# Designing a minibinder for a Bacteroidota thioesterase domain

The target is a thioesterase domain-containing protein from Bacteroidota, possibly one domain of a longer chain.

Target sequence: MKTDLHAEALRQLFLHAPISKSYSGIDLHYQDAVARVTWPIDSAFLHGGNALHGSAIMRLLDDAAYFTAALYSPEFFIVTVRLDVRFHLPATSGLLHAIGEWKGNDRLGFNAGAALYDEQNRKVASAKGVFSMTQQRWEQFAQYQCALRR

The starting binder has 66 residues: NEELRRALEELFAFMEKNKDDGALMRYARQQLKWAIKEIKKGSDPKEIAESIQLFLEPMNSFLAKQ

Predicted complex (target, then binder):
């Protein structure tokens, strides 16, 4: 059943992406057809004001939203077209959780959001994303294709 | 609203037809959860119906290739 394999293949694409090698301990799990990304803050990503750099926060939000939306495109690779991010609280240490939310399709694309929480379950940041289907198939990517053969 | 009712009936038919596919059922439940949330917010029923159809099309296209 290729449908069950799609989520695992997407997870392998996430884990083996080159950017994930810089995010030590980053992980992604699917629960209830949304993505949940976890990452222990690495002090190497703090900016000069000693809080987690906004780019790391945006990466976690984008991937939680993107990999949620990707479930709903079982054949074709999708790309981020827009990500509207709101920062609520600083983060400095501990385990972060980004949780995706499916927001339906429309004529503009696949809509998905994400919220990022700290260990005290305080909302650090949130995002609304729009993702567009491409003509590239997921199967063209090596890490996705390898997961399908298992 | 007839468009929305018809779209929901199609979503339920999709779920019944594919009830043995655990992944498709999880996706369909999320789509239904989203639709219920939009109805409670008072969103335009035609837009909700259209979104349900746009959910179904890639799923049915993928299944036709299995």
């Amino acid at each position: 059943m290729k449908t069950d394999l799609h989520a695992e293949a997407l997870r392998q694409l996430f884990l083996h992406a080159p950017i994930s090698k810089s995010y030590s301990g980053i992980d992604l799990h699917y629960q209830d057809a949304v993505a949940r990304v976890t990452w222990p803050i690495d002090s190497a990503f703090l900016h000069g004001g000693n809080a987690l750099h906004g780019s790391a926060i945006m990466r976690l939000l984008d991937d939680a939203a993107y990999f949620t939306a990707a479930l709903y495109s079982p054949e074709f690779f999708i790309v981020t077209v827009r990500l509207d991010v709101r920062f609520h609280l600083p983060a400095t240490s501990g385990l972060l959780h980004a949780i995706g939310e499916w927001k339906g399709n429309d004529r503009l694309g696949f809509n998905a959001g994400a919220a990022l929480y700290d260990e005290q379950n305080r909302k650090v940041a949130s995002a609304k994303g729009v993702f567009s289907m491409t003509q590239q198939r997921w199967e063209q990517f090596a890490q996705y294709q390898c997961a399908l053969r298992r | 609203n007839e468009e929305l009712r018809r779209a929901l009936e199609e979503l339920f038919a999709f779920m019944e037809k594919n009830k043995d596919d655990g992944a498709l059922m999880r996706y369909a439940r999320q789509q239904l959860k989203w639709a219920i949330k939009e109805i409670k917010k008072g969103s335009d029923p035609k837009e909700i119906a259209e979104s349900i159809q746009l959910f179904l099309e890639p799923m049915n296209s993928f299944l036709a290739k299995q």

The binder's second and third helices face a site that includes the target's N-terminal end, a helix carrying Leu71 and Tyr72, the loop after it, and a strand beginning near Glu101. All structures and outcomes here are model predictions, not experimental findings.

Substitutions are always in the binder. Each mutant is made from, and compared with, the best design so far, called the template.

## 1. What does Phe62 to Tyr do in helix 3?

Result: The mutant scores above the template and replaces it. Phe62 packs against target Lys2 and Pro74, while tyrosine keeps only Pro74. Elsewhere, binder Tyr27 gains a hydrogen bond to target Asp4, and binder Ala23 and Leu24 leave target Thr3. The added hydroxyl has no evident partner, so the benefit may be indirect.

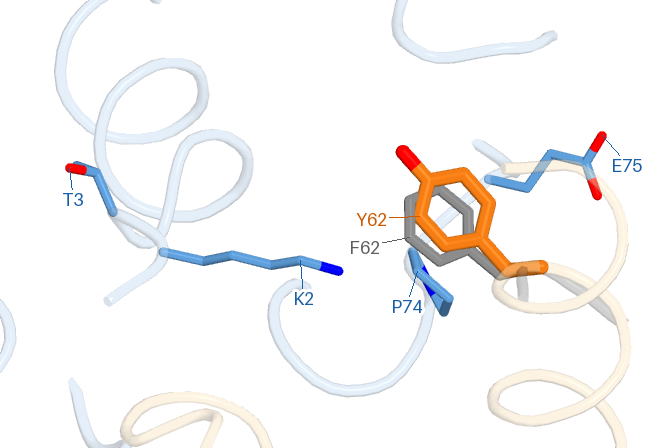
Phe62 to Tyr near target Lys2, Pro74 and Glu75, with the old side chain gray, the new one orange and target residues blue. Only one of the repeated predictions is pictured each time, with dashes for its possible hydrogen bonds; a bond that most other predictions lack is treated as absent in the text.

## 2. How does Tyr27 to Met fare in helix 2?

Result: The substitution is predicted to be harmless, and the template stays. Methionine preserves the packing on target Ala33, Leu71 and Tyr72 but loses the hydrogen bond to Asp4. Binder Arg26 forms a salt bridge with that aspartate, which may compensate.

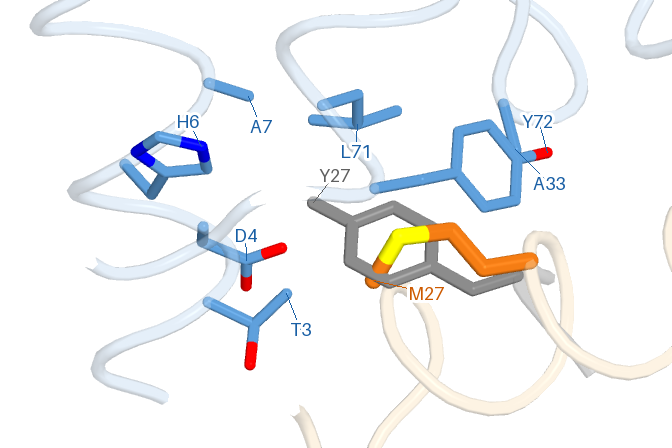
Tyr27 to Met among target Asp4, Ala33, Leu71 and Tyr72.

## 3. What follows from Asp20 to Ala in a loop, with Ser51 to Asp in helix 3?

Result: Predicted affinity decreases sharply. Position 20 has no stable target contact either way. Asp51 keeps serine's hydrogen bond to the target Asn105 backbone and adds packing on Gly104 and Asn105. Holding a charge so close to the target may be costly, but neither substitution is tested alone.

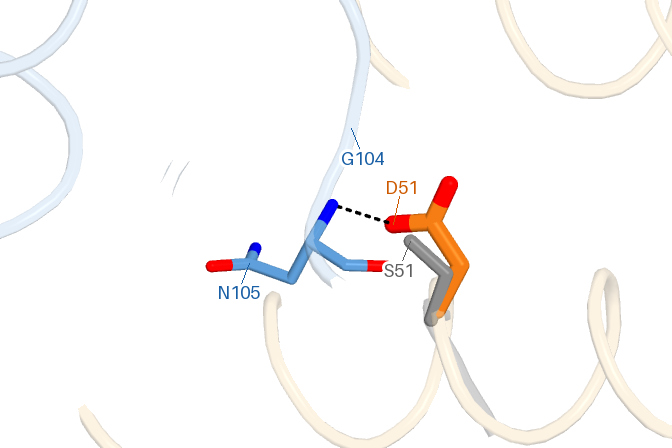
Ser51 to Asp beside target Gly104 and Asn105.

## 4. What happens with Met59 to Gln in helix 3?

Result: The calculation strongly disfavors it. Methionine rests on target Tyr72 and Pro74, whereas the mutant cannot be placed with confidence. Glutamine is similar in length but polar, suggesting that this patch needs a hydrophobic partner.

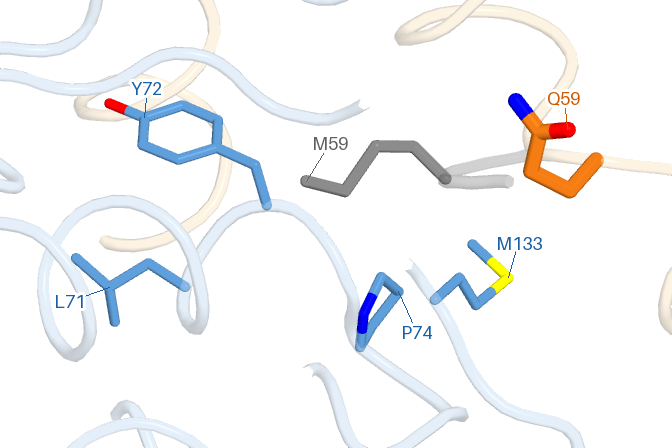
Met59 to Gln, overlaid on the template's pose, near target Tyr72 and Pro74.

## 5. Does Lys37 to Arg matter in helix 2?

Result: The mutant scores level with the template, which is kept. Both residues form a salt bridge with target Glu101. Arginine adds a hydrogen bond to the Trp102 backbone and avoids lysine's closeness to positive Lys103, yet either cation seems adequate.

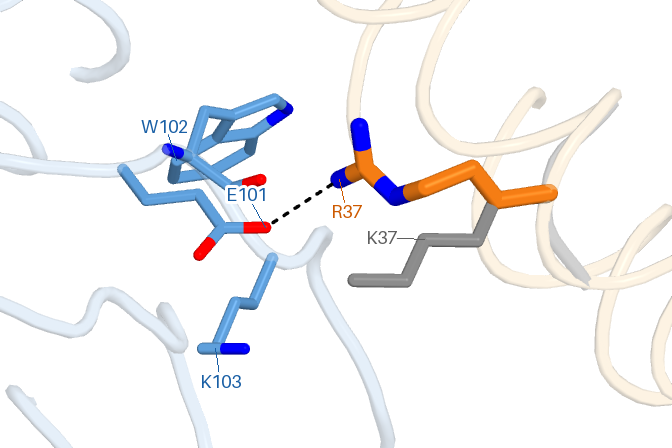
Lys37 to Arg beside target Glu101, Trp102 and Lys103.

## 6. What is the effect of Pro58 to Asp in helix 3?

Result: It is predicted to be harmful. Proline only grazes target Pro74, and aspartate only brushes Tyr72, Asn105 and Phe110. Although binder Ser51 gains a hydrogen bond to Asn105, a short, negative side chain probably suits this largely nonpolar spot poorly.

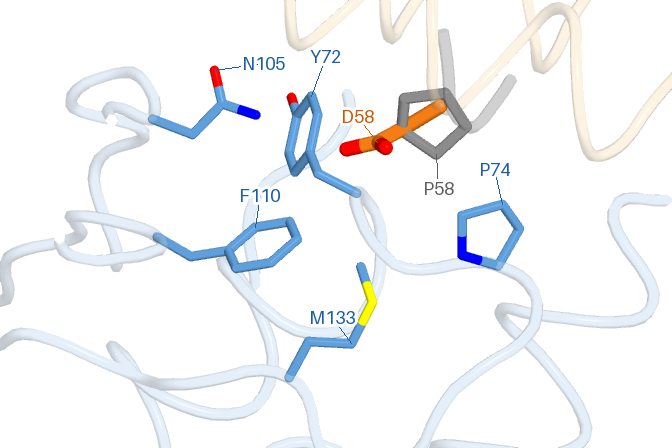
Pro58 to Asp near target Tyr72, Pro74, Asn105 and Phe110.

## 7. How do Leu54 to Phe and Phe55 to Met fare together in helix 3?

Result: The pair brings a large predicted loss. In the template, Leu54 lies against target Asn105 and Asp106, and Phe55 against Tyr72. The mutant has no reliable pose. Added bulk at 54 or the missing ring at 55 could be responsible.

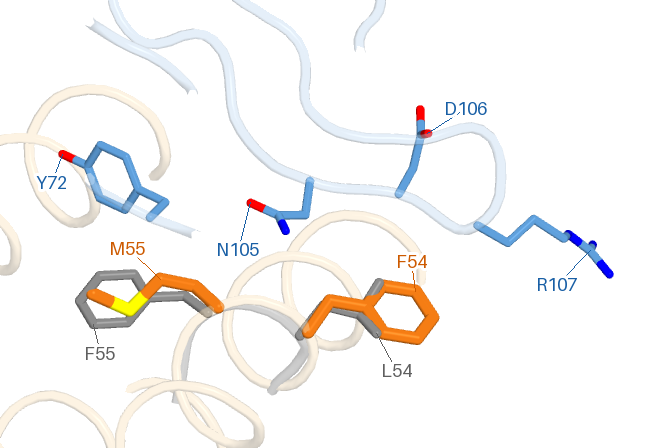
Leu54 to Phe and Phe55 to Met near target Tyr72, Asn105 and Asp106.

## 8. What about Gln30 to His in helix 2, with Leu54 to Lys in helix 3?

Result: This mutant scores far below the template, and its placement is uncertain. Gln30 normally hydrogen bonds to the target Asp32 backbone and packs on Trp102. Histidine may not reproduce that geometry, or lysine may poorly replace leucine against target Asn105 and Asp106.

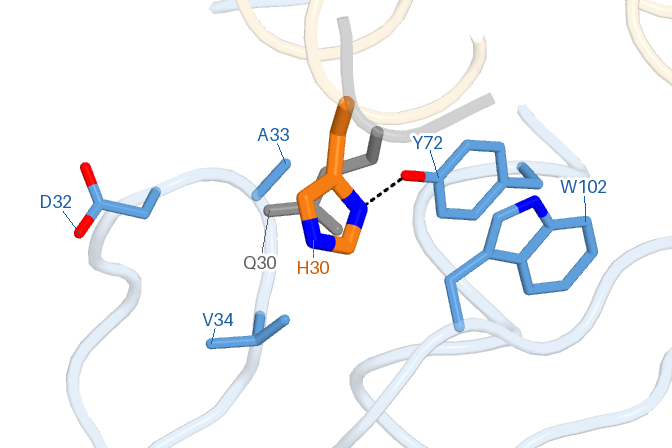
Gln30 to His near target Asp32 and Trp102.

## 9. What do Met25 to Ile and Tyr27 to Arg do in helix 2?

Result: Predicted affinity increases, and the mutant becomes the template. Arg27 replaces tyrosine's hydrogen bond to target Asp4 with a salt bridge, still packing on Ala33 and Tyr72, though not Leu71. That charge pairing is a plausible cause. Position 25 makes no lasting target contact, but isoleucine could contribute through the binder's fold.

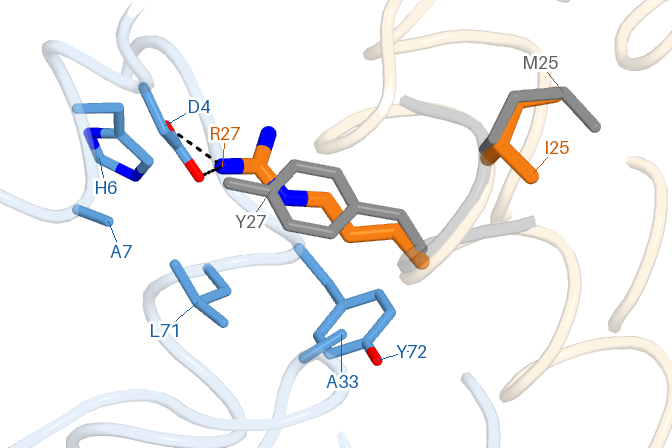
Tyr27 to Arg and Met25 to Ile, with target Asp4, Ala33, Leu71 and Tyr72.

## 10. What comes of Ala23 to Ile in helix 2, with Phe55 to Val in helix 3?

Result: The pair is predicted to be very harmful, leaving no dependable pose. Ala23 sits against target Asp4, where isoleucine may be too bulky. Valine may also be too short to replace Phe55 on target Tyr72. The two effects cannot be separated.

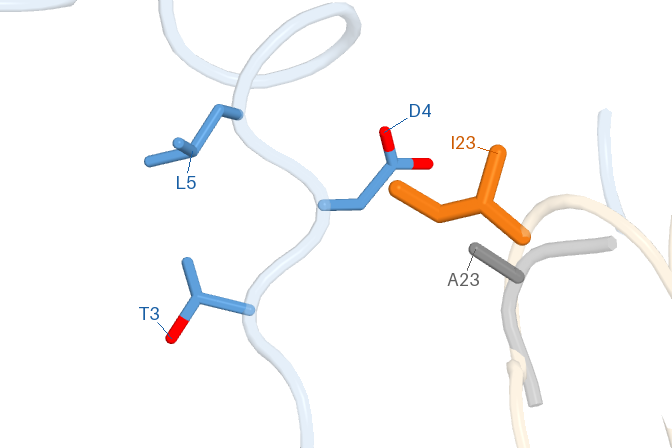
Ala23 to Ile, overlaid on the template's pose, near target Thr3, Asp4 and Leu5.

## 11. How does the binder respond to Trp34 to Ser in helix 2, with Ser51 to Tyr in helix 3?

Result: Predicted affinity falls steeply, and no convincing complex emerges. Trp34 covers target Lys103 and Gly104 and hydrogen bonds to the Lys103 backbone. Serine probably leaves that surface bare, while tyrosine may crowd the spot where Ser51 meets the target Asn105 backbone.

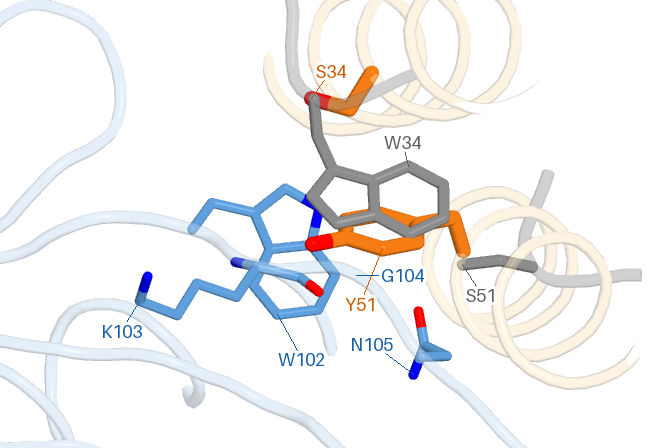
Trp34 to Ser and Ser51 to Tyr, overlaid on the template's pose, along target Trp102 through Asn105.

## 12. What do Pro58 to Arg and Met59 to Trp do in helix 3?

Result: The calculation favors this mutant, making it the new template. Arg58 packs on target Pro74 and Phe110, where proline makes only glancing contact with the site. Trp59 retains methionine's partners, target Tyr72 and Pro74, and binder Arg27 now packs on Leu71. Fuller coverage, or removing proline from a helix, may explain the gain, but neither substitution is isolated.

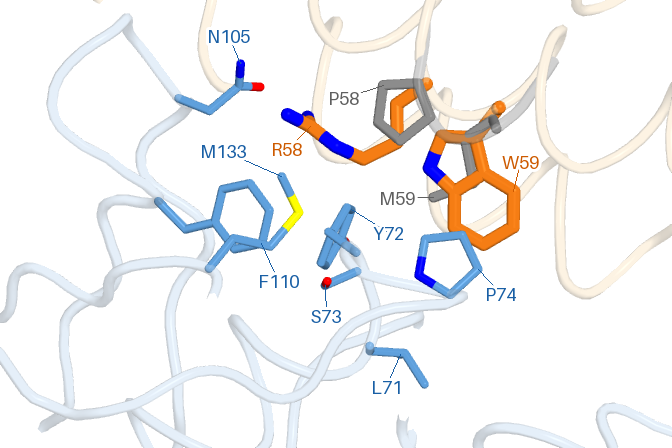
Pro58 to Arg and Met59 to Trp near target Tyr72, Pro74 and Phe110.

## 13. What changes with Arg27 to Gln in helix 2?

Result: There is a predicted loss. Glutamine keeps the packing on target Ala33, Leu71 and Tyr72 and a hydrogen bond to the Leu71 backbone, but gives up the Asp4 salt bridge. Binder Arg58 also leaves target Pro74, and Trp59 leaves Tyr72. This suggests that arginine's charge helps seat the binder.

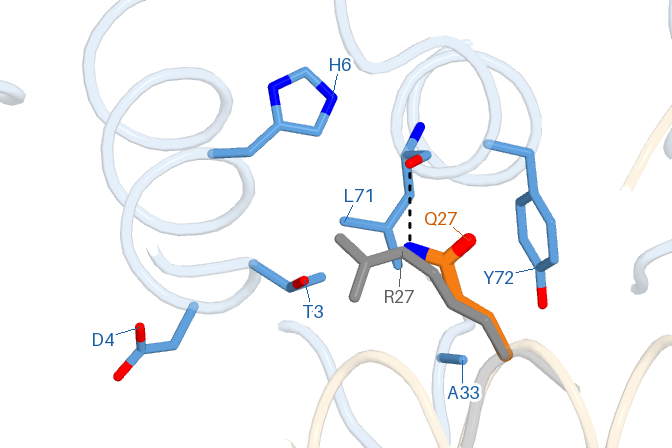
Arg27 to Gln among target Asp4, Ala33, Leu71 and Tyr72.

## 14. How do Leu54 to Ser and Phe55 to Trp fare in helix 3?

Result: The calculation is indifferent, so the template stands. Serine loses leucine's packing and scarcely reaches target Asn105. Tryptophan keeps target Tyr72 and adds Trp102, while binder Arg58 gains hydrogen bonds to Asn105 and the Tyr72 backbone. These gains may offset the smaller residue at 54.

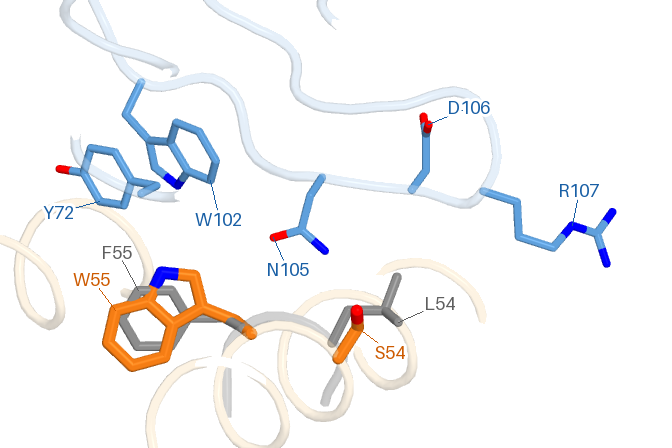
Leu54 to Ser and Phe55 to Trp near target Tyr72, Trp102 and Asn105.

## 15. What follows from Arg27 to Tyr in helix 2, with Arg58 to Asn in helix 3?

Result: The pair is heavily disfavored by the calculation. Tyr27 packs on target Thr3, Ala33 and Leu71 but lacks arginine's links to Asp4 and Tyr72. Asn58 only skims target Pro74, Phe110 and their neighbors, and binder Trp59 loses Tyr72. Both substitutions plausibly weaken the fit.

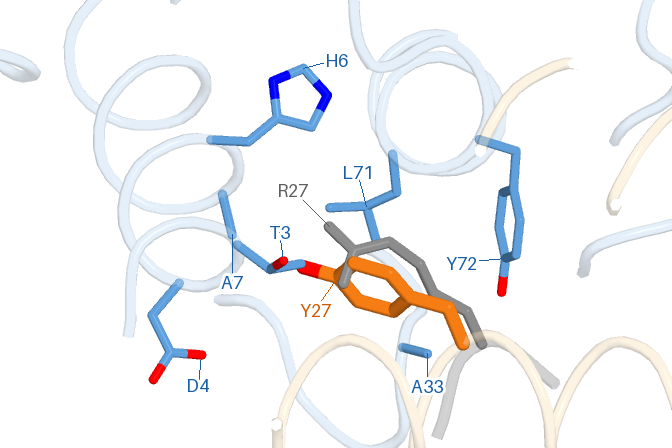
Arg27 to Tyr near target Thr3, Asp4, Ala33 and Leu71.

## 16. What is the effect of Arg26 to Lys in helix 2, with Arg58 to Gln in helix 3?

Result: Predicted affinity is about unchanged, and the template remains. Lys26 packs on target Asp32 as arginine does. Gln58 preserves the packing on target Pro74 and Phe110 and adds a hydrogen bond to the Tyr72 backbone, so a positive charge seems unnecessary at 58.

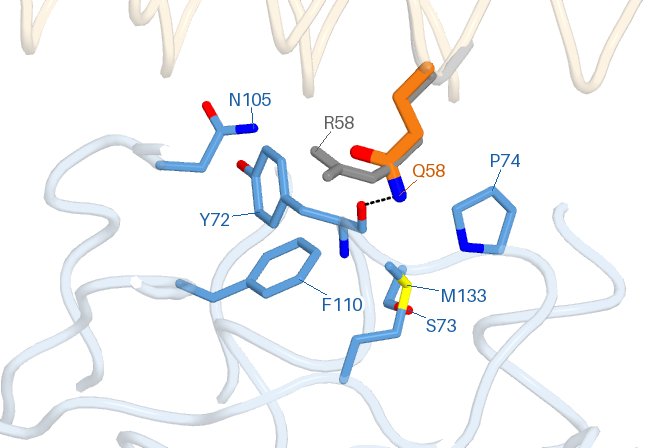
Arg58 to Gln near target Tyr72, Pro74 and Phe110.

## 17. What happens with Gln31 to Asn in helix 2, alongside Arg58 to Gln in helix 3?

Result: The mutant scores about the same and is not carried forward. Asn31 keeps the hydrogen bond to target Trp102 and also packs against it. Here Gln58 trades the Pro74 and Phe110 packing for a hydrogen bond to target Asn105. A new salt bridge between binder Glu50 and target Arg107 may help balance that exchange.

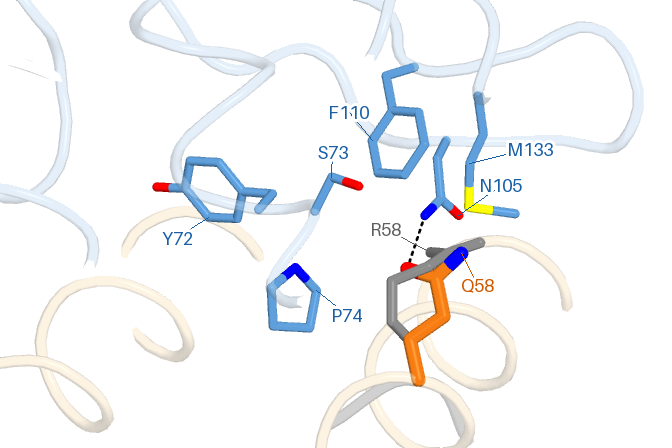
Arg58 to Gln near target Pro74, Asn105 and Phe110.

## What does this target want from a binder?

The best design is mutant 12, which carries Met25 to Ile, Tyr27 to Arg, Pro58 to Arg, Met59 to Trp and Phe62 to Tyr. It scores far above the starting binder, with a confidently predicted interface.

Final sequence: NEELRRALEELFAFMEKNKDDGALIRRARQQLKWAIKEIKKGSDPKEIAESIQLFLERWNSYLAKQ

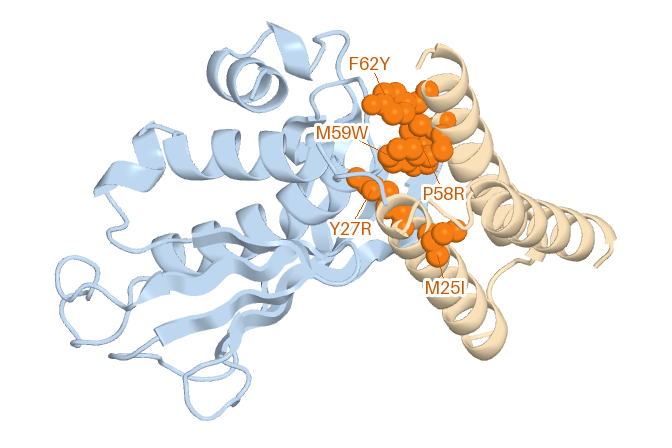
The final complex, with the target pale blue, the binder pale orange and side chains that differ from the start as orange spheres.

On helix 2, the predictions favor arginine at 27, which pairs with target Asp4 while packing near Leu71 and Tyr72. They accept either amide at 31 for target Trp102, and lysine or arginine at 37 for target Glu101. Ala23, Gln30 and Trp34 look worth keeping, though each is changed only in a pair.

On helix 3, they favor hydrophobic cover for target Tyr72 and Pro74, with an aromatic ring at 55, tryptophan or methionine at 59, and tyrosine at 62. Position 58 does well with a long side chain such as arginine or glutamine, and small, neutral serine suits 51.

The predictions argue against glutamine at 27 or 59 and aspartate at 58. With less certainty, because the evidence comes from paired substitutions, they also disfavor asparagine at 58, aspartate or tyrosine at 51, phenylalanine or lysine at 54, and removing the ring at 55.